The target was a group-specific protein from Bacillales.

Target sequence: MIPANIKVQIDEKALKQYIHEQLEQQIQHECLLVDVIKLAILLSMSQRFIEEEFLQDPRVRQFEVRKNKKRWYWYKETTEVIKQIIEDEWNK

Starting nanobody, numbered sequentially along the chain: QVQLQESGGGLVQAGGSLRLSCAASGTEVRDISMGWYRQAPGKQREWVAGITHNGSQYYADFVKGRFTISRDNAKNTVFLQMNSLKPEDTAVYYCNRIITSTRHRREPWGKGTQVTVSS

Computed backbone of the complex, before any changes:
């Protein structure tokens, strides 16, 4: 049942809040950049492990962005190339 | 001891093609991952392409399908076919082992081969 029928106008405040929440979920799923901490969480690996296994690899480093003393990685490109490295070199 | 010798560079007009070769001795290219790097004047050396010991090919994003890495195990040689060359591809090109971890051991760089692309 749609409660908006009680008032001619639909509850715009509730609708805007719902749309805002859906947009924030979509943006979070399509992250543009990730830092080392977030990348480790996404991979279910320690930061030390990804540093040793992936972050020195030129296939990954090409997507590194540095600002001041912090490192960021283009999310889509980095996760795609890490998957390719794993597929090519793990289980061998 | 490992020795790597680059060749095949030269002067070419924009839109042209060159094929670079990397002849290896002291190692078998089929057993290691090999890559091409380039260095333009005043810039840091940057990775261009790689081929793993399993034969999988990888490219830097700026290549955009213009280059193809390959190898010939019988000749112990790695190649870089460069098509649709642009003036910004002007650099000295080097081959070396792909360095993928914090414990890497870089081989000595060779002299490289100059690629010059005129407009």
């Amino acid at each position: 049942m749609i409660p908006a029928n009680i008032k001619v106008q639909i509850d715009e405040k509730a609708l805007k809040q719902y749309i805002h929440e859906q947009l924030e979920q979509q943006i979070q799923h399509e992250c543009l950049l990730v830092d080392v901490i977030k990348l480790a969480i996404l991979l279910s690996m320690s930061q030390r492990f990804i540093e040793e296994e992936f972050l020195q690899d030129p296939r990954v480093r090409q997507f590194e962005v540095r600002k001041n003393k912090k490192r960021w990685y283009w999310y889509k490109e980095t996760t795609e190339v890490i998957k390719q490295i794993i597929e090519d070199e793990w289980n061998k | 001891q490992v020795q790597l010798q680059e060749s095949g560079g030269g002067l070419v007009q924009a839109g042209g093609s060159l094929r670079l070769s990397c002849a290896a001795s002291g190692t078998e290219v089929r057993d290691i991952s090999m890559g091409w790097y380039r260095q333009a004047p005043g810039k840091q050396r940057e990775w261009v392409a790689g081929i793993t010991h399993n034969g999988s090919q990888y490219y830097a994003d700026f290549v955009k399908g213009r280059f193809t890495i390959s190898r010939d195990n019988a000749k112990n040689t790695v190649f870089l076919q460069m098509n649709s060359l642009k003036p910004e591809d002007t650099a000295v090109y080097y081959c070396n082992r792909i360095i993928t971890s914090t414990r890497h051991r870089r081989e000595p760089w060779g002299k490289g081969t100059q690629v010059t692309v005129s407009s």

All structures here are computer models, and the binding outcomes are predictions drawn from them, not measurements.

## Mutant 1: positions 100 and 102

Mutating the nanobody's Thr100 to Arg and Thr102 to Arg, both in CDR3, gave a design predicted to bind more tightly. The threonines had only packed against the target. Arg100 formed salt bridges with target Asp57 and Glu89, despite lying near the target's positive Arg59, and Arg102 formed one with target Glu51. Long, positive side chains probably suited this acidic surface. Both were carried forward.

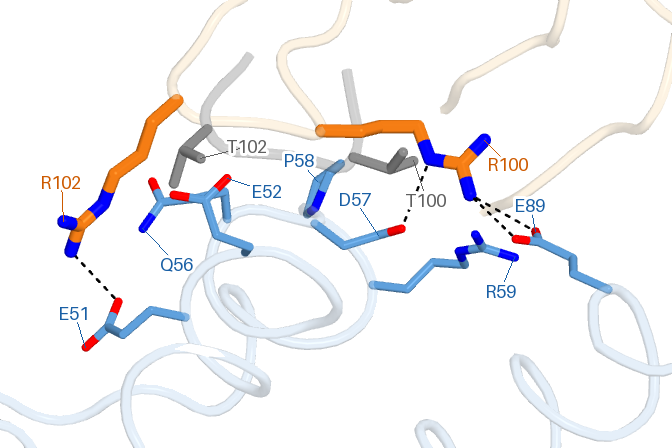
Thr100 to Arg and Thr102 to Arg (old side chains gray, new ones orange), with target Glu51, Asp57, Arg59 and Glu89 in blue. In every panel, a dashed line is a polar contact in that particular model; a bond that most other predictions lack is treated as absent in the text.

## Mutant 2: positions 58 and 103

Tyr58 to Trp in CDR2, with Arg103 to Ser in CDR3, was predicted to bind more weakly than the best design so far. Tyr58 had packed against and hydrogen-bonded to target Arg59, while Arg103 had no stable contact. The mutant could not be placed reliably, so a poor fit for the larger ring was only a guess.

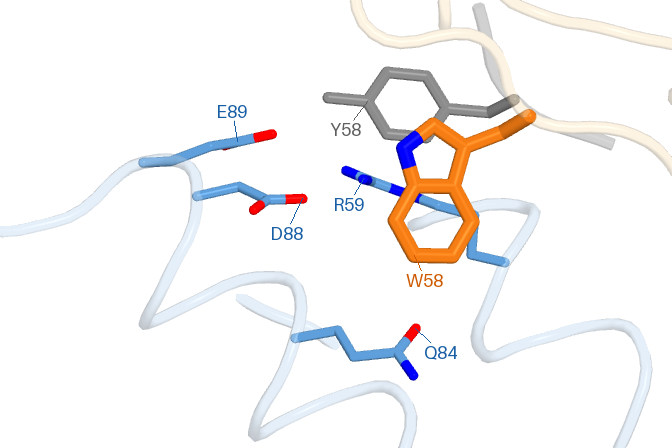
Tyr58 to Trp, with target Arg59, Gln84 and Asp88.

## Mutant 3: positions 56, 58 and 100

Ser56 to Thr in CDR2, Tyr58 to Trp and Arg100 to Thr together weakened predicted binding. Ser56 had no lasting contact to lose, but Thr100 could not make arginine's salt bridges. With no dependable model of the complex, that loss could not be separated from the effect of tryptophan.

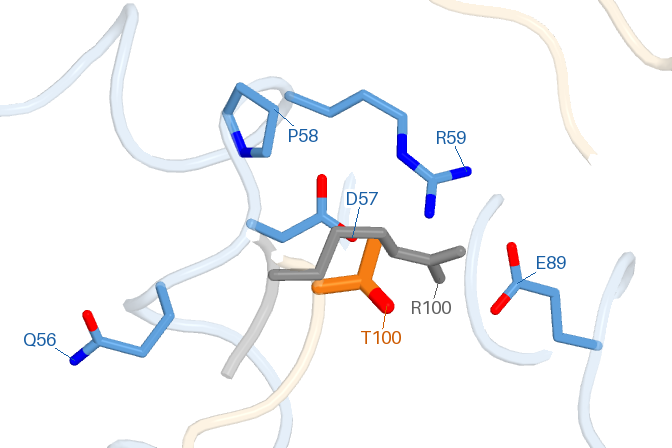
Arg100 to Thr, with target Asp57, Arg59 and Glu89.

## Mutant 4: positions 100 and 101

With Arg100 to Thr and Ser101 to Gly, the nanobody was predicted to bind much more weakly. Ser101 had only grazed target Glu52 and Gln56, and the mutant's placement was uncertain. The missing charge was a likely cause, though glycine may also have loosened CDR3.

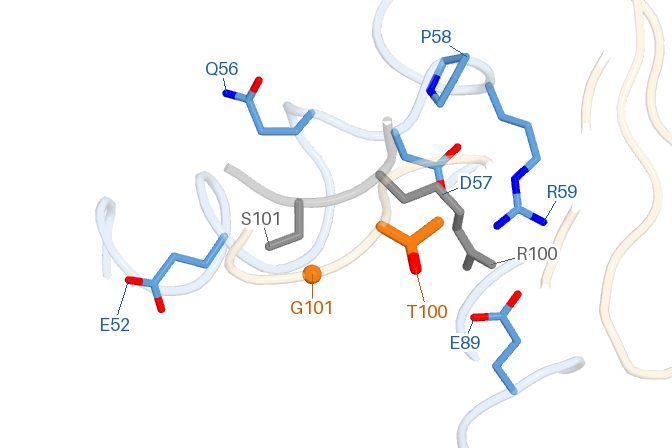
Arg100 to Thr and Ser101 to Gly, with target Glu52, Gln56, Asp57 and Glu89.

## Mutant 5: positions 58, 100 and 102

Predicted binding was much weaker after Tyr58 to Phe, Arg100 to Leu and Arg102 to Leu. No convincing binding mode emerged. Leucine offered bulk but no charge for the target's acidic residues, and phenylalanine lacked tyrosine's hydroxyl. Mutant 1 remained the best design so far.

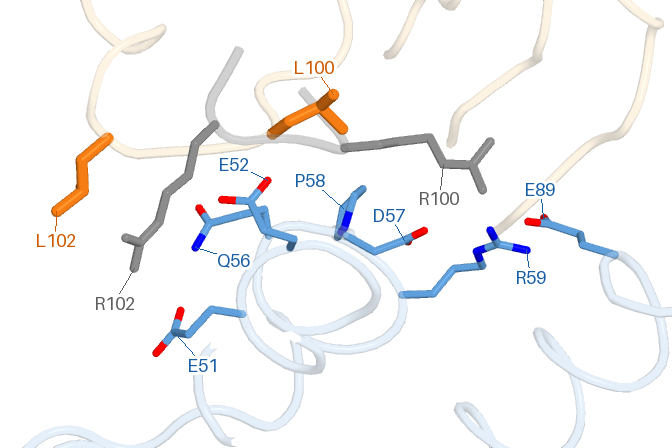
Arg100 to Leu and Arg102 to Leu near target Glu51, Asp57 and Glu89, with the mutant laid onto the earlier design's pose.

## Mutant 6: positions 52 and 54

The CDR2 mutations Thr52 to Gly and Asn54 to Arg were predicted to tighten binding. Neither old residue had held a steady contact. Arg54 hydrogen-bonded to the backbone of target Glu87 and engaged target Asp88 through both packing and its own backbone. The nanobody's Ser33 and His53 also gained contacts with target Glu89. Gly52 hardly touched the target but may have let the loop settle closer. Both mutations were kept.

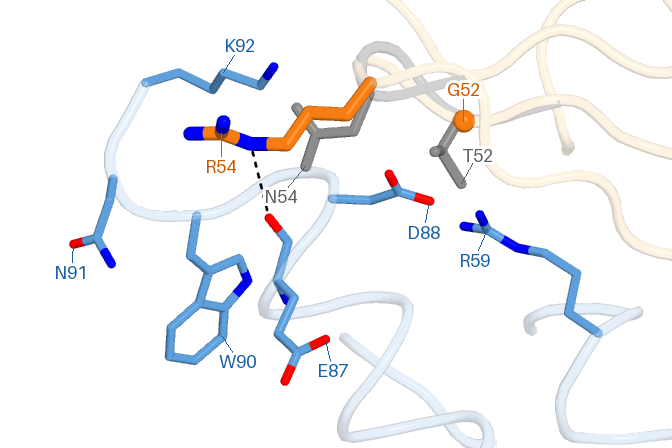
Thr52 to Gly and Asn54 to Arg near target Glu87, Asp88 and Asn91, with the old binder laid onto the new pose.

## Mutant 7: position 58

A mutant carrying only Tyr58 to Phe was predicted to bind more tightly, and became the best design so far. The ring still packed against target Arg59, Val81, Gln84 and Ile85. Its hydrogen bond to target Asp88 disappeared, while the backbone of the nanobody's Gly55 gained one to that residue. This partly hydrophobic site apparently needed the ring more than the hydroxyl.

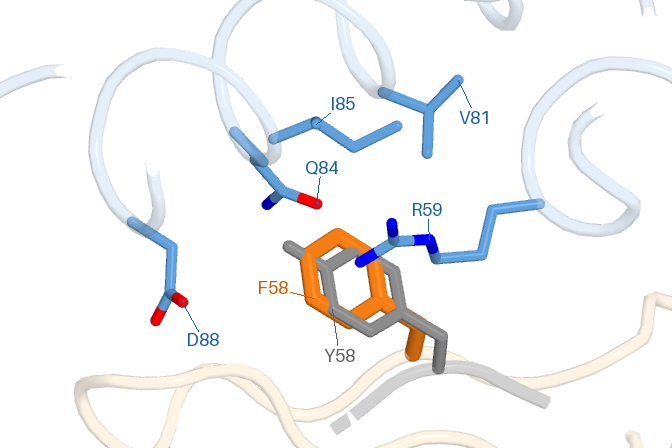
Tyr58 to Phe, with target Arg59, Val81, Gln84, Ile85 and Asp88.

## Mutant 8: positions 32, 53 and 98

Ile32 to Asp in CDR1, His53 to Thr in CDR2 and Ile98 to Gln in CDR3 left predicted binding about the same. Position 32 stayed out of steady contact. Thr53 gave up packing on target Glu89 but added a hydrogen bond to the backbone of target Asp88. Gln98 kept target Arg59 and lost target Pro58. Gains and losses may have cancelled, and the mutant was not kept.

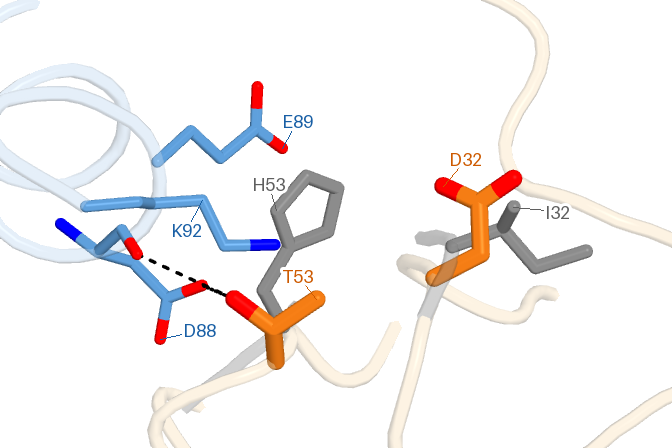
Ile32 to Asp and His53 to Thr, with target Asp88, Glu89 and Lys92.

## Mutant 9: positions 52, 58 and 100

The combination of Gly52 to Ser, Phe58 to Tyr and Arg100 to Thr was predicted to bind far more weakly. Ser52 gained a hydrogen bond to target Asp88, but Tyr58 missed target Val81 and Ile85, and Thr100 made no salt bridges. The nanobody's Ser33 and His53 also lost target Glu89. Together, these losses probably outweighed the gain.

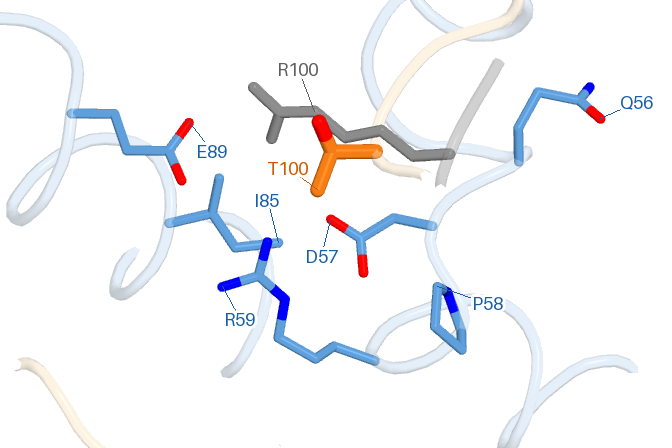
Arg100 to Thr, with target Asp57, Arg59 and Glu89.

## Mutant 10: positions 33 and 54

Weaker binding was predicted for Ser33 to Leu in CDR1 with Arg54 to Ser. Leucine could not replace serine's hydrogen bond to target Glu89. Ser54, perhaps too short, kept none of arginine's contacts with target Glu87, Asp88 and Asn91. The neighboring His53 and Gly55 also lost their backbone bonds to target Asp88.

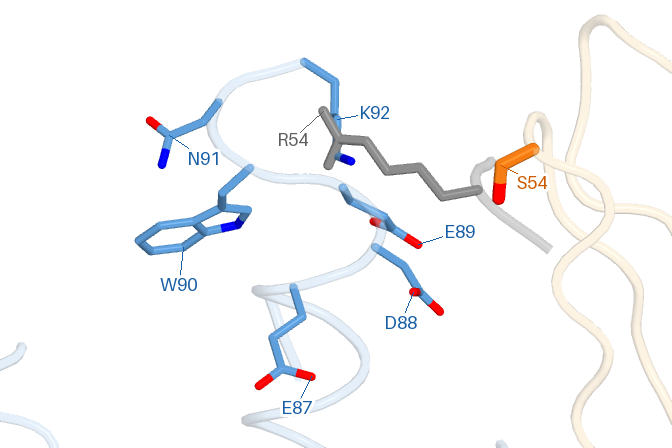
Arg54 to Ser, with target Glu87, Asp88 and Asn91.

## Mutant 11: positions 33, 52 and 58

Ser33 to His, Gly52 to Arg and Phe58 to Trp produced a mutant predicted to bind much more weakly. All three enlarged residues that had touched the target, Gly52 only lightly. Crowding was plausible, but the modeled complex was too uncertain to show it.

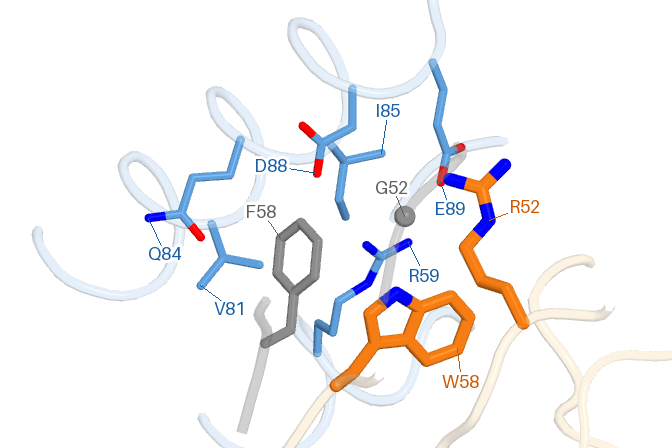
Gly52 to Arg and Phe58 to Trp, with target Arg59, Val81, Ile85 and Asp88.

## Mutant 12: positions 58 and 100

Phe58 to His and Arg100 to Ile greatly weakened predicted binding. The smaller, more polar His58 hydrogen-bonded to target Gln84 but lost target Ile85. Ile100 packed on target Glu89 without pairing with its charge. Both positions seemed to have traded away the chemistry their surroundings favored.

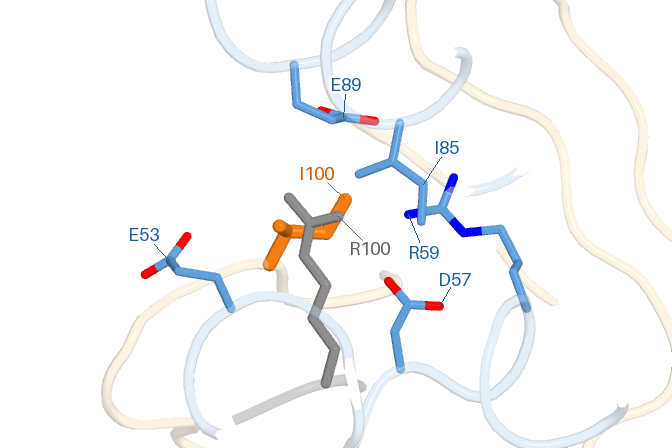
Arg100 to Ile near target Asp57, Arg59 and Glu89, with the old binder laid onto the new pose.

## Mutant 13: positions 33 and 52

After Ser33 to Tyr and Gly52 to Ser, the design was predicted to bind far more weakly. Tyr33 bonded to target Arg59 instead of target Glu89, and Ser52 only brushed target Asp88. The nanobody's His53 and Arg54 lost their backbone bonds to that aspartate, suggesting that the added bulk had displaced CDR2.

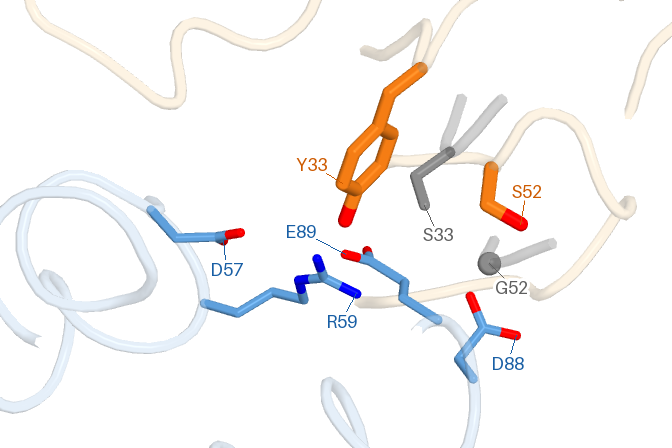
Ser33 to Tyr and Gly52 to Ser, with target Arg59, Asp88 and Glu89.

## Mutant 14: positions 55 and 100

Much weaker binding was predicted for Gly55 to Lys in CDR2 with Arg100 to Val. Lys55 lost glycine's backbone bond to target Asp88 and found no replacement. Val100 packed on target Asp57 but made no salt bridges. Positive charge near an acidic patch was apparently not enough without the right placement.

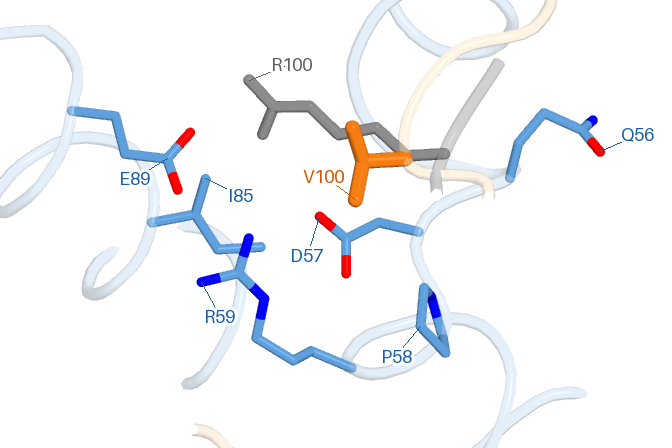
Arg100 to Val, with target Asp57, Arg59 and Glu89.

## Mutant 15: positions 53 and 98

The mutant with His53 to Arg and Ile98 to Leu was predicted to bind much more weakly. His53 had contacted target Asp88 and Glu89, and Ile98 had packed on target Pro58 and Arg59. No trustworthy complex was obtained, leaving the cause open.

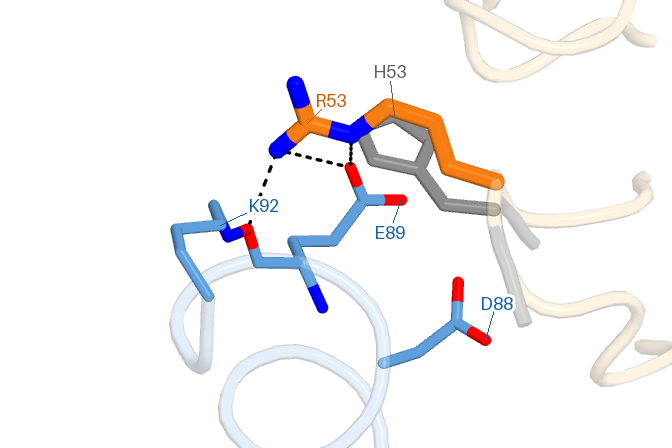
His53 to Arg, with target Asp88, Glu89 and Lys92.

## Mutant 16: position 99

Ile99 to Val, alone in CDR3, made predicted binding far weaker. Both residues only skimmed the target around its Gln56 and Pro58, so the contacts did not explain the result. Mutant 7 was still the best design so far.

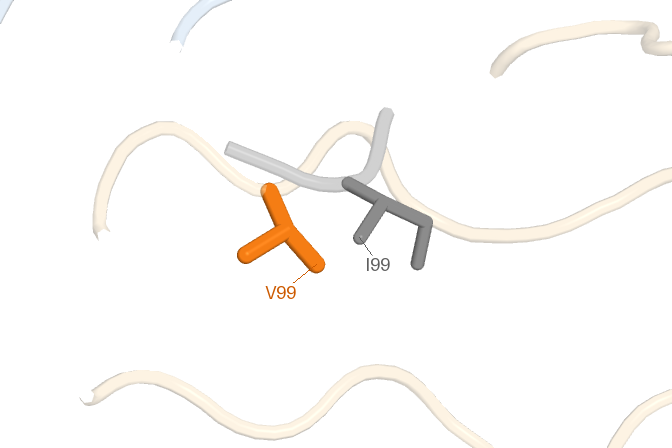
Ile99 to Val, with no target residue close enough to be drawn.

## Mutant 17: positions 56, 98 and 103

Ser56 to Thr, Ile98 to Gln and Arg103 to Tyr gave a mutant predicted to bind more tightly. Thr56 kept serine's hydrogen bonds and packing with target Asp88, Gln98 packed only on target Arg59, and position 103 still had no stable contact. The nanobody's Arg100 exchanged its salt bridge with target Asp57 for a bond between their backbones. These modest shifts did not clearly account for the gain. All three mutations were kept.

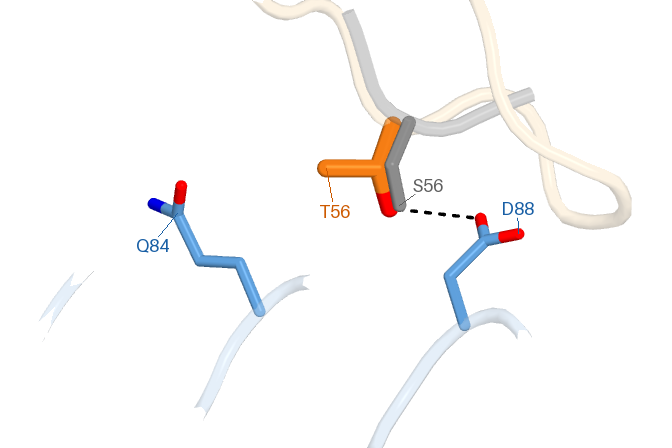
Ser56 to Thr, with target Gln84 and Asp88.

## The resulting design

Mutant 17 was the best overall. It was predicted to bind far more tightly than the starting nanobody, with moderate confidence in its modeled interface.

Final sequence: QVQLQESGGGLVQAGGSLRLSCAASGTEVRDISMGWYRQAPGKQREWVAGIGHRGTQFYADFVKGRFTISRDNAKNTVFLQMNSLKPEDTAVYYCNRQIRSRYHRREPWGKGTQVTVSS

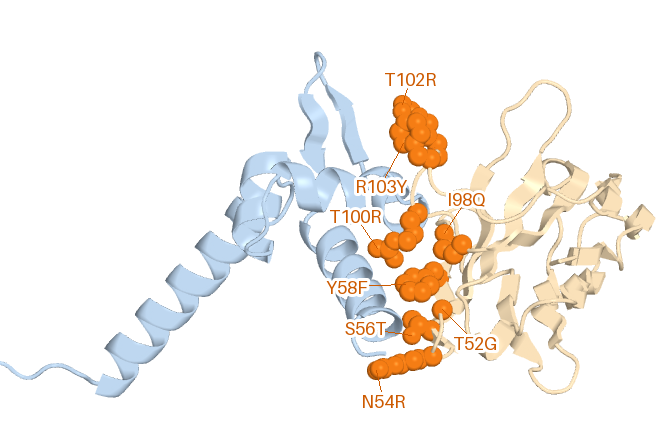
The final complex, with the target pale blue, the nanobody pale orange and side chains that differ from the start as orange spheres.

## What the target favored

The predictions favored a CDR2 fitted closely around target Asp88, with backbone hydrogen bonds from positions 53 to 56, a long Arg54 and a small hydroxyl side chain at 56. Phe58 suited the patch formed by target Arg59, Val81, Gln84 and Ile85. Arg100 and the small, polar Ser33 both engaged target Glu89. The nanobody's Trp47 and Gln98 packed on target Arg59, and the backbones of its Tyr59 and Asp61 bonded to target Gln62. Arg102 was retained but had no steady contact in the final model.

The predictions argued against an uncharged residue at 100, Trp or His at 58, and larger side chains at 33, 52 or 55, although these were only tested alongside other mutations. Single mutations supported just two preferences: Phe over Tyr at 58, and Ile over Val at 99.